# A minibinder against thiamine diphosphokinase

The starting design is a 69-residue minibinder whose two helices and long connecting loop lie against strands and loops of thiamine diphosphokinase from Bibersteinia trehalosi.

Target sequence: MLPTKAAILLNTPHFSQSIAEEYIICADGGANLLAEGKAPYAIVGDLDSVHQDKLQGKVLSCPREKDYTDGEKAVRFAAEQGFQEIVIYGASGGRADHIYANLSLLALAQTLGLKAMIDNPQEQIAFFLQGKVQLNLPIGATFSCLPYGDSATVSHSQGLYYPYQDLILDRRYSVGISNIVTQNLVSFEVLQGAVFVFIGKEMKGC

Starting binder: MREIIEEEIEITKRKIRAVNKKYPGGIDPEAEDDEEDFFGRPKLAPKAQKILQTLYARLMELDRQLAAL

The two are predicted to dock like this:
């Protein structure tokens, strides 16, 4: 029986993180980023840029369809294989349009019933629909909340330096950035819309 | 009165920075990696987390006092 958790490794020009997950799904050239001696569980994509010595594991040349990016194909593959949770690596670095598009993979994962996060060098990112959110976080971490669509409303927060009290997050403004975790149990409610949450890895003092 | 509160704010911030310097990322550098949280972060340092909780609570109280002036 497969574990319920997989990593997805996207292609990025600069990758130096360690991948904790045993099962690694590489999106196309992302396979080239694997450490020496580490074999992927699967490689998805057209494989044009994958070095020959990295073609290991399940190699899935993507179908004739060109409707999906390699990241989208990898997320869909993880859901098809029965994984319940994914961690996406290689979502930062390189061009800003790719970084922006990679955030949408979290929303796609949600529609496929996957629990997902992005693990970038500077922060971890998650996506939440309307409803209650609970997270166990280190005190002092930066905590930013931005809307997925045009706007979102958040309220009833605990464990944040600046509490949410029917706070309207509008995509034209940066109202929800640079909060601070003040208790290990952080909670709040998304009253309307959907949000990205960004949790910083560095603990900067006030 | 304002000056006293502002000085205590700076002292509190300095203490927070000292804890973060000793425990970067909230992690005990000598702890085993056995922590499971939402993001799979390495083991948190319980002593540092307790101290930070107290320091942030004090900082929030000082901010409330300053805002009341």
């Amino acid at each position: 029986m497969l574990p319920t958790k997989a990593a997805i490794l996207l292609n990025t020009p600069h990758f130096s993180q360690s991948i904790a997950e045993e099962y690694i799904i590489c999106a196309d050239g992302g396979a080239n980023l694997l450490a020496e001696g580490k074999a992927p569980y699967a490689i998805v994509g057209d494989l044009d840029s994958v070095h020959q010595d990295k073609l290991q594991g399940k190699v899935l040349s993507c179908p004739r369809e060109k409707d999906y990016t390699d990241g989208e194909k990898a997320v869909r593959f993880a859901a098809e294989q029965g994984f319940q949770e994914i961690v996406i690596y290689g979502a930062s670095g390189g061009r800003a349009d790719h970084i922006y598009a990679n955030l949408s993979l979290l929303a796609l994962a949600q529609t496929l019933g996957l629990k997902a996060m992005i693990d970038n060098p500077q922060e971890q990112i998650a996506f939440f629909l309307q409803g209650k959110v609970q997270l166990n976080l280190p005190i002092g971490a930066t905590f930013s909340c931005l809307p997925y669509g045009d706007s979102a409303t958040v309220s009833h927060s605990q464990g944040l330096y600046y509490p949410y009290q029917d706070l309207i997050l509008d995509r034209r403004y940066s109202v929800g950035i640079s909060n601070i975790v003040t208790q290990n149990l952080v909670s709040f409610e998304v009253l309307q819309g959907a949000v990205f949450v960004f949790i910083g890895k560095e603990m900067k003092g006030c | 009165m304002r000056e006293i509160i502002e000085e205590e704010i700076e002292i509190t911030k300095r203490k927070i920075r000292a804890v973060n310097k000793k425990y970067p990322g909230g992690i005990d550098p000598e702890a085993e990696d056995d922590e499971e949280d939402f993001f799979g972060r390495p083991k948190l340092a319980p002593k540092a987390q307790k101290i930070l909780q107290t320091l942030y609570a004090r900082l929030m109280e000082l901010d409330r006092q300053l805002a009341a002036l």

The binder's loop sets Phe38 and Phe39 on a largely hydrophobic patch around target Met117, Leu135 and Ile199, while its Arg41 hydrogen-bonds to the target backbone. Helix 2 covers target Ile139, Tyr161 and Thr182, and helix 1 meets target Met203 and Cys206. Every structure and outcome here is computed rather than measured. Swaps always name binder residues.

## The connecting loop and the hydrophobic patch

The first candidate, Asp33Asn, changes a loop residue with no lasting target contact. The calculation favors it, and it is carried forward. The asparagine makes no steady contact either, so contacts do not explain the gain.

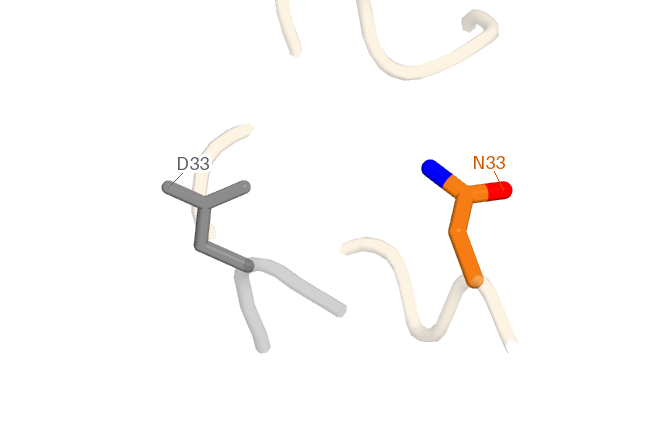
Asp33Asn, with the old side chain gray and the new one orange; target residues, blue in other close-ups, are too distant to appear. These views use one predicted model apiece and draw its polar contacts as dashes; the text follows the consensus of the predictions, so the two can differ.

Next comes Gly26Leu + Asp37Leu + Phe39Tyr. Gly26 grazes target Met203, Asp37 rests on target Asn136, and Phe39 nestles among target Met117, Gln124, Ala126, Leu137 and Ile199. The modelled interaction gets weaker, and the swaps are dropped. The binder shifts: Leu26 finds new contacts around target Lys201, but Tyr39 touches only target Met117 and Leu135. Losing the phenylalanine's fit may be responsible, though no swap is isolated.

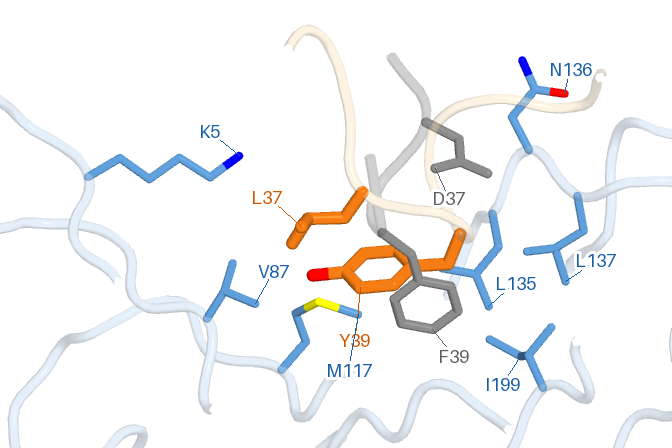
Phe39Tyr and Asp37Leu near target Val87, Met117, Leu135 and Asn136.

Glu35Thr replaces a side chain that only brushes target Asn136. The prediction is essentially unchanged, and the swap is not kept. Threonine has no stable partner, consistent with a peripheral position.

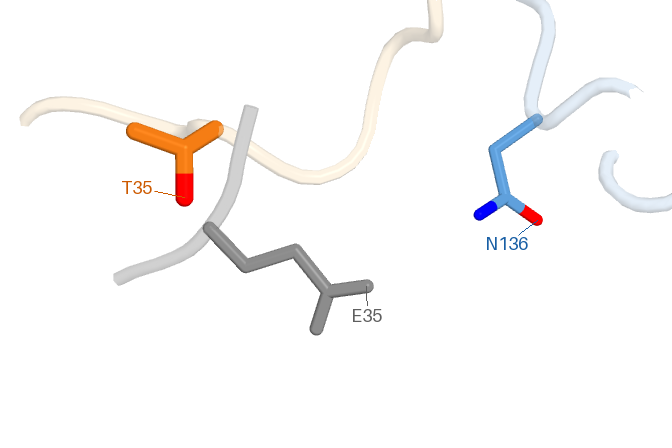
Glu35Thr beside target Asn136.

Glu35Thr + Leu44Gln repeats that swap and alters a loop leucine that now lacks steady contact. This candidate is predicted to bind more tightly and becomes the best design so far. Gln44 lies against target Pro138 and Ile139 and hydrogen-bonds to the Ile139 backbone, a bond that binder Gln49 gives up. Since Glu35Thr alone was neutral, the glutamine probably supplies the gain.

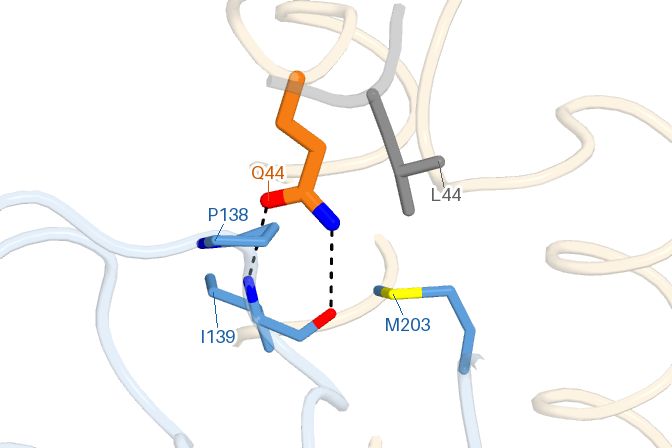
Leu44Gln with target Pro138, Ile139 and Met203.

In Phe38His + Phe39His + Leu52Met, the outgoing residues touch target Lys115, the hydrophobic patch and target Ile139, respectively. The combination is disfavored by the calculation and set aside. His38 loses steady contact, His39 retains only its backbone hydrogen bond to target Gln124, and Met52 scarcely reaches Ile139. Histidine is plausibly too polar for this patch, although the effects cannot be separated.

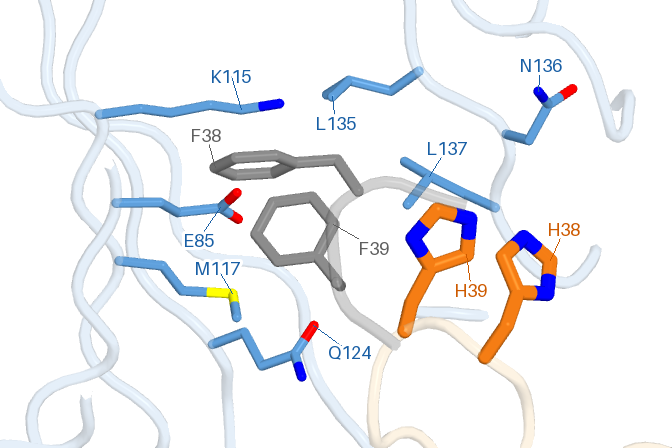
Phe38His and Phe39His near target Lys115, Met117, Gln124 and Leu137.

Phe39Leu changes only the ring seated in that patch. It is expected to hurt, so phenylalanine stays. Leucine still reaches target Gln124, Leu137 and Ile199 but loses Met117, Ala126 and Leu135. Hydrophobicity alone seems insufficient without the ring's breadth.

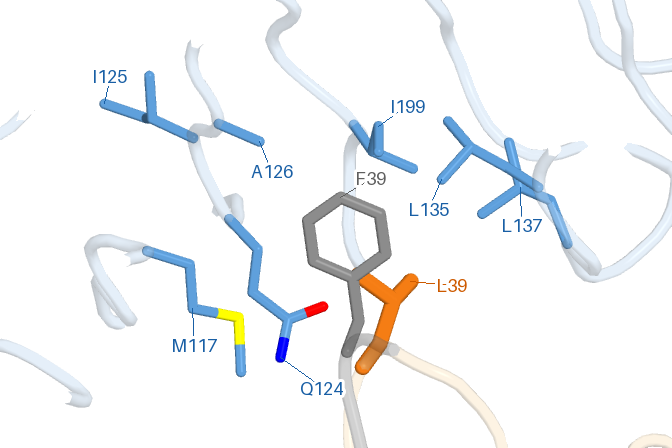
Phe39Leu among target Met117, Gln124, Ala126, Leu135, Leu137 and Ile199.

## The helices and the loop between them

Asn20Phe alters a helix 1 residue lying against target Met203. The modelled interaction gets stronger, and the swap is kept. Phe20 holds Met203 and adds target Gly140, while binder Phe38 gains a backbone hydrogen bond with target Asn136. A nonpolar ring probably suits the methionine better than an amide does.

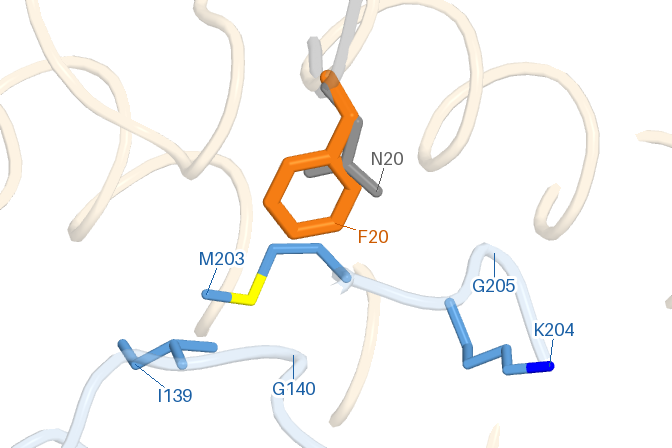
Asn20Phe beside target Gly140 and Met203.

Glu30Asn changes a loop residue that sits clear of the target. The calculation shows no real preference, so Glu30 remains. Asparagine finds no partner either, which may explain the indifference.

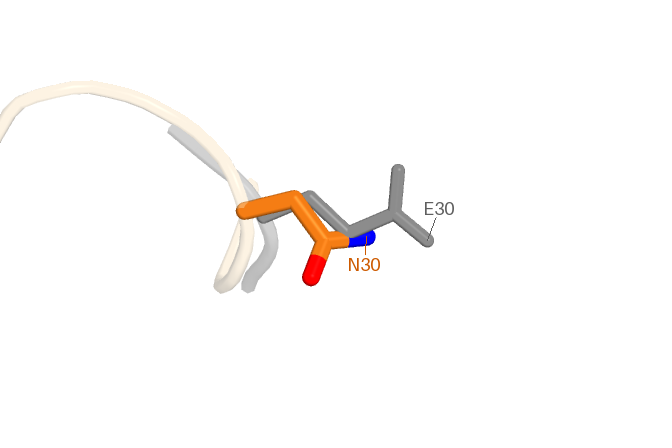
Glu30Asn, with no target residue near enough to draw.

On helix 2, Gln53Ala trims a side chain resting on target Gln183. Predicted binding stays about level, and the swap is not adopted. Alanine only skims target Ile139 and Thr182, suggesting that the glutamine's contact contributes little.

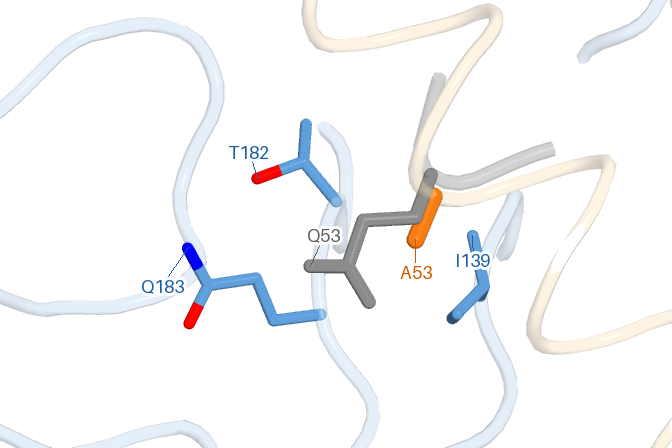
Gln53Ala near target Ile139, Thr182 and Gln183.

Phe20Trp enlarges the ring that meets target Gly140 and Met203. This candidate is predicted to bind more weakly, so Phe20 stays. Tryptophan touches the same residues, but binder Phe38 loses its contact with target Phe128 and its bond to target Asn136. The extra bulk may change how the loop sits.

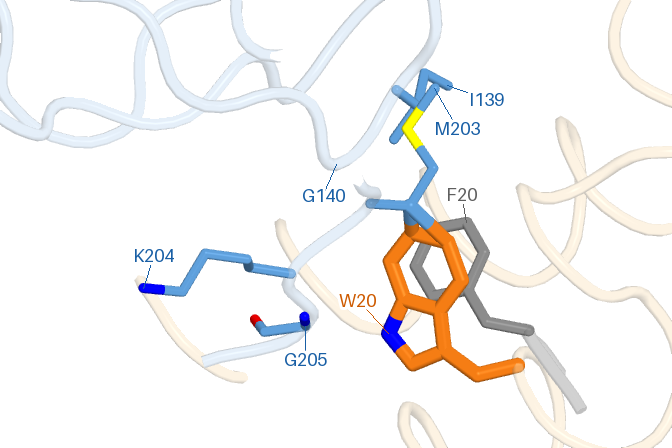
Phe20Trp against target Gly140 and Met203.

Phe39Tyr + Arg41Thr + Leu59Ala spans the loop and helix 2. Phe39 fills the patch, Arg41 hydrogen-bonds to target Gln124 and the backbone of Ile199 and Gly200, and Leu59 touches target Tyr161 and Cys206. The calculation disfavors the set, and it is dropped. Tyr39 keeps only target Met117 and Gln124, Thr41 loses the arginine's bonds, and Ala59 keeps Tyr161 but loses Cys206. Any of these could matter, though tyrosine again seems a poor fit for the patch.

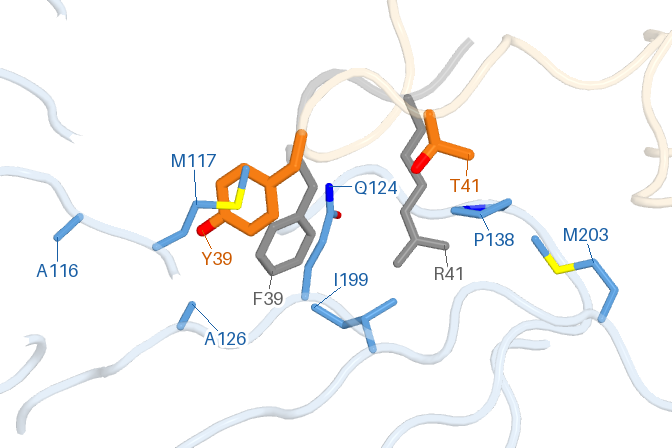
Phe39Tyr and Arg41Thr near target Met117, Gln124, Pro138 and Ile199.

Arg17Lys exchanges a helix 1 residue in glancing contact with target Gly205. The modelled interaction is much the same, and arginine is retained. Lysine preserves the charge without a lasting contact, so there was probably little to lose.

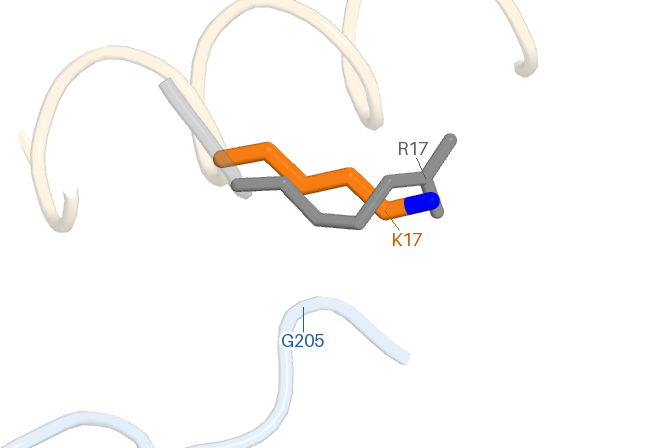
Arg17Lys beside target Gly205.

## The rim of the interface

In Lys13Glu + Asp34Ser + Ala67Asp, only the outgoing lysine has a steady partner, target Cys206. Together the swaps are expected to help, and all enter the best design so far. None of the new residues steadily touches the target. Elsewhere, binder Glu36 now meets target Asn136 and hydrogen-bonds to target Asn184, and binder Phe39 gains target Leu135 as binder Phe38 loses contacts. The benefit may be indirect and cannot be assigned to one swap.

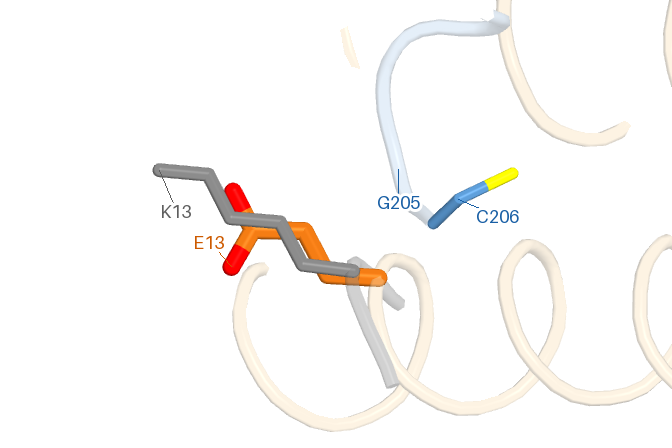
Lys13Glu near target Gly205 and Cys206.

Glu36Lys + Phe38Met + Gln49Arg replaces that glutamate, the ring now on target Lys115, Met117 and Ala126, and a glutamine touching target Ile139. Predicted binding becomes much weaker, and the candidate is discarded. Lys36 loses both target partners, Met38 no longer reaches Met117, and Arg49 lies against target Asn184 instead of Ile139. The lost hydrogen bond and reduced packing may both contribute.

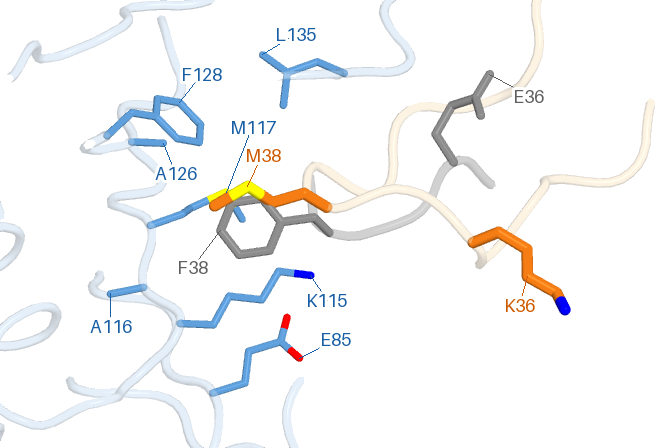
Phe38Met and Glu36Lys, with target Lys115, Met117 and Ala126.

Pro42Glu changes a loop residue with no persistent target contact. It is strongly disfavored by the calculation, so proline stays. Glu42 gains no partner, binder Glu36 loses its contacts, and binder Phe39 loses its backbone bond to target Gln124. Binder Arg41 also ends up near the like charge of target Lys5. Proline's rigidity probably keeps these loop residues in place.

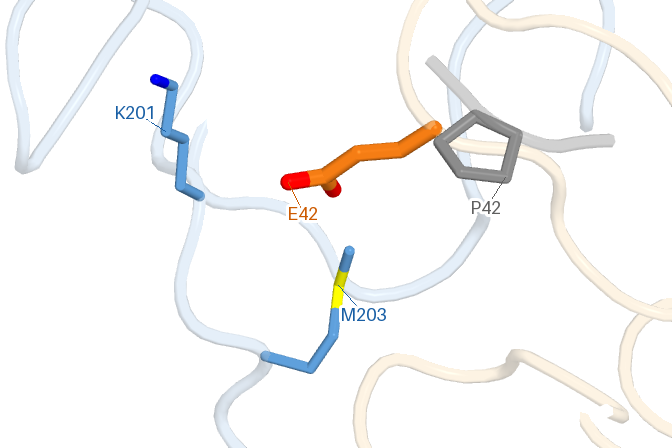
Pro42Glu near target Lys201 and Met203.

Gly25Ile + Glu30Asn replaces a glycine just within reach of target Met203 and a glutamate without a partner. The modelled interaction gets far weaker, and neither swap is kept. Ile25 settles against Met203, but binder Glu36 loses target Asn136 and Asn184. Glu30Asn was neutral in an earlier design, so the likelier cause is isoleucine restricting a loop shape that glycine allows.

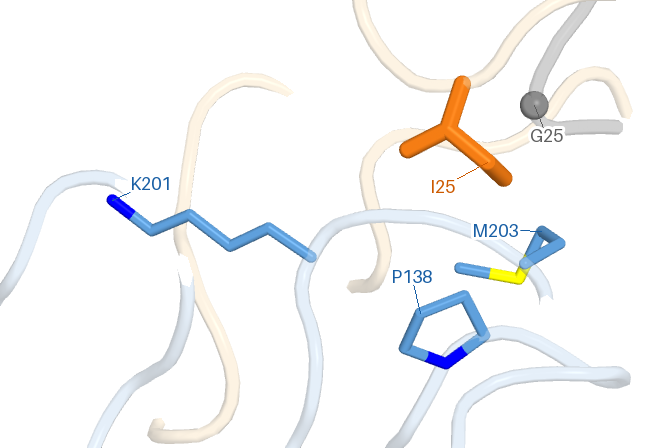
Gly25Ile near target Pro138, Lys201 and Met203.

## The whole interface

The best design overall carries Lys13Glu + Asn20Phe + Asp33Asn + Asp34Ser + Glu35Thr + Leu44Gln + Ala67Asp. The calculation favors it over the start by a wide margin and models its interface with confidence.

Final binder: MREIIEEEIEITERKIRAVFKKYPGGIDPEAENSTEDFFGRPKQAPKAQKILQTLYARLMELDRQLDAL

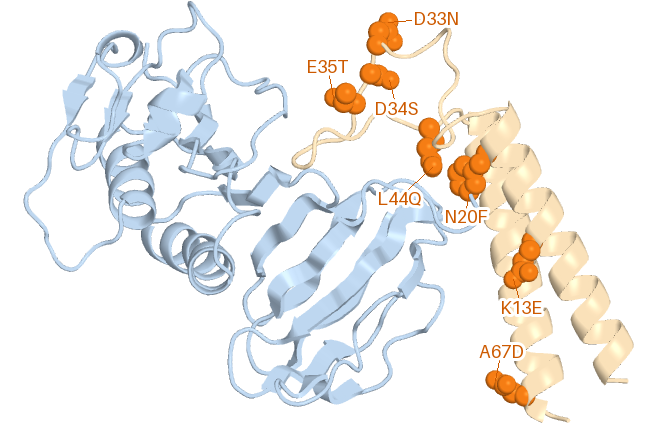
The final complex, with the target pale blue, the binder pale orange and side chains that differ from the start as orange spheres.

Against this target, the predictions favor phenylalanine at binder position 39, spanning the patch from target Met117 to Ile199. They also favor phenylalanine at 20, against target Met203, and glutamine at 44, bonding to the target's Ile139 backbone. Binder Glu36 and Arg41 supply hydrogen bonds and Phe38 adds aromatic packing, though these were changed only in combinations. On helix 2, Tyr56, Leu59, Met60 and Asp63 surround target Tyr161, but none was tested alone.

The predictions argue against leucine at binder position 39, probably against polar rings there too, and against tryptophan at 20. They also favor preserving the loop's Pro42 and, less certainly, Gly25, which hardly meet the target but appear to position the residues that do.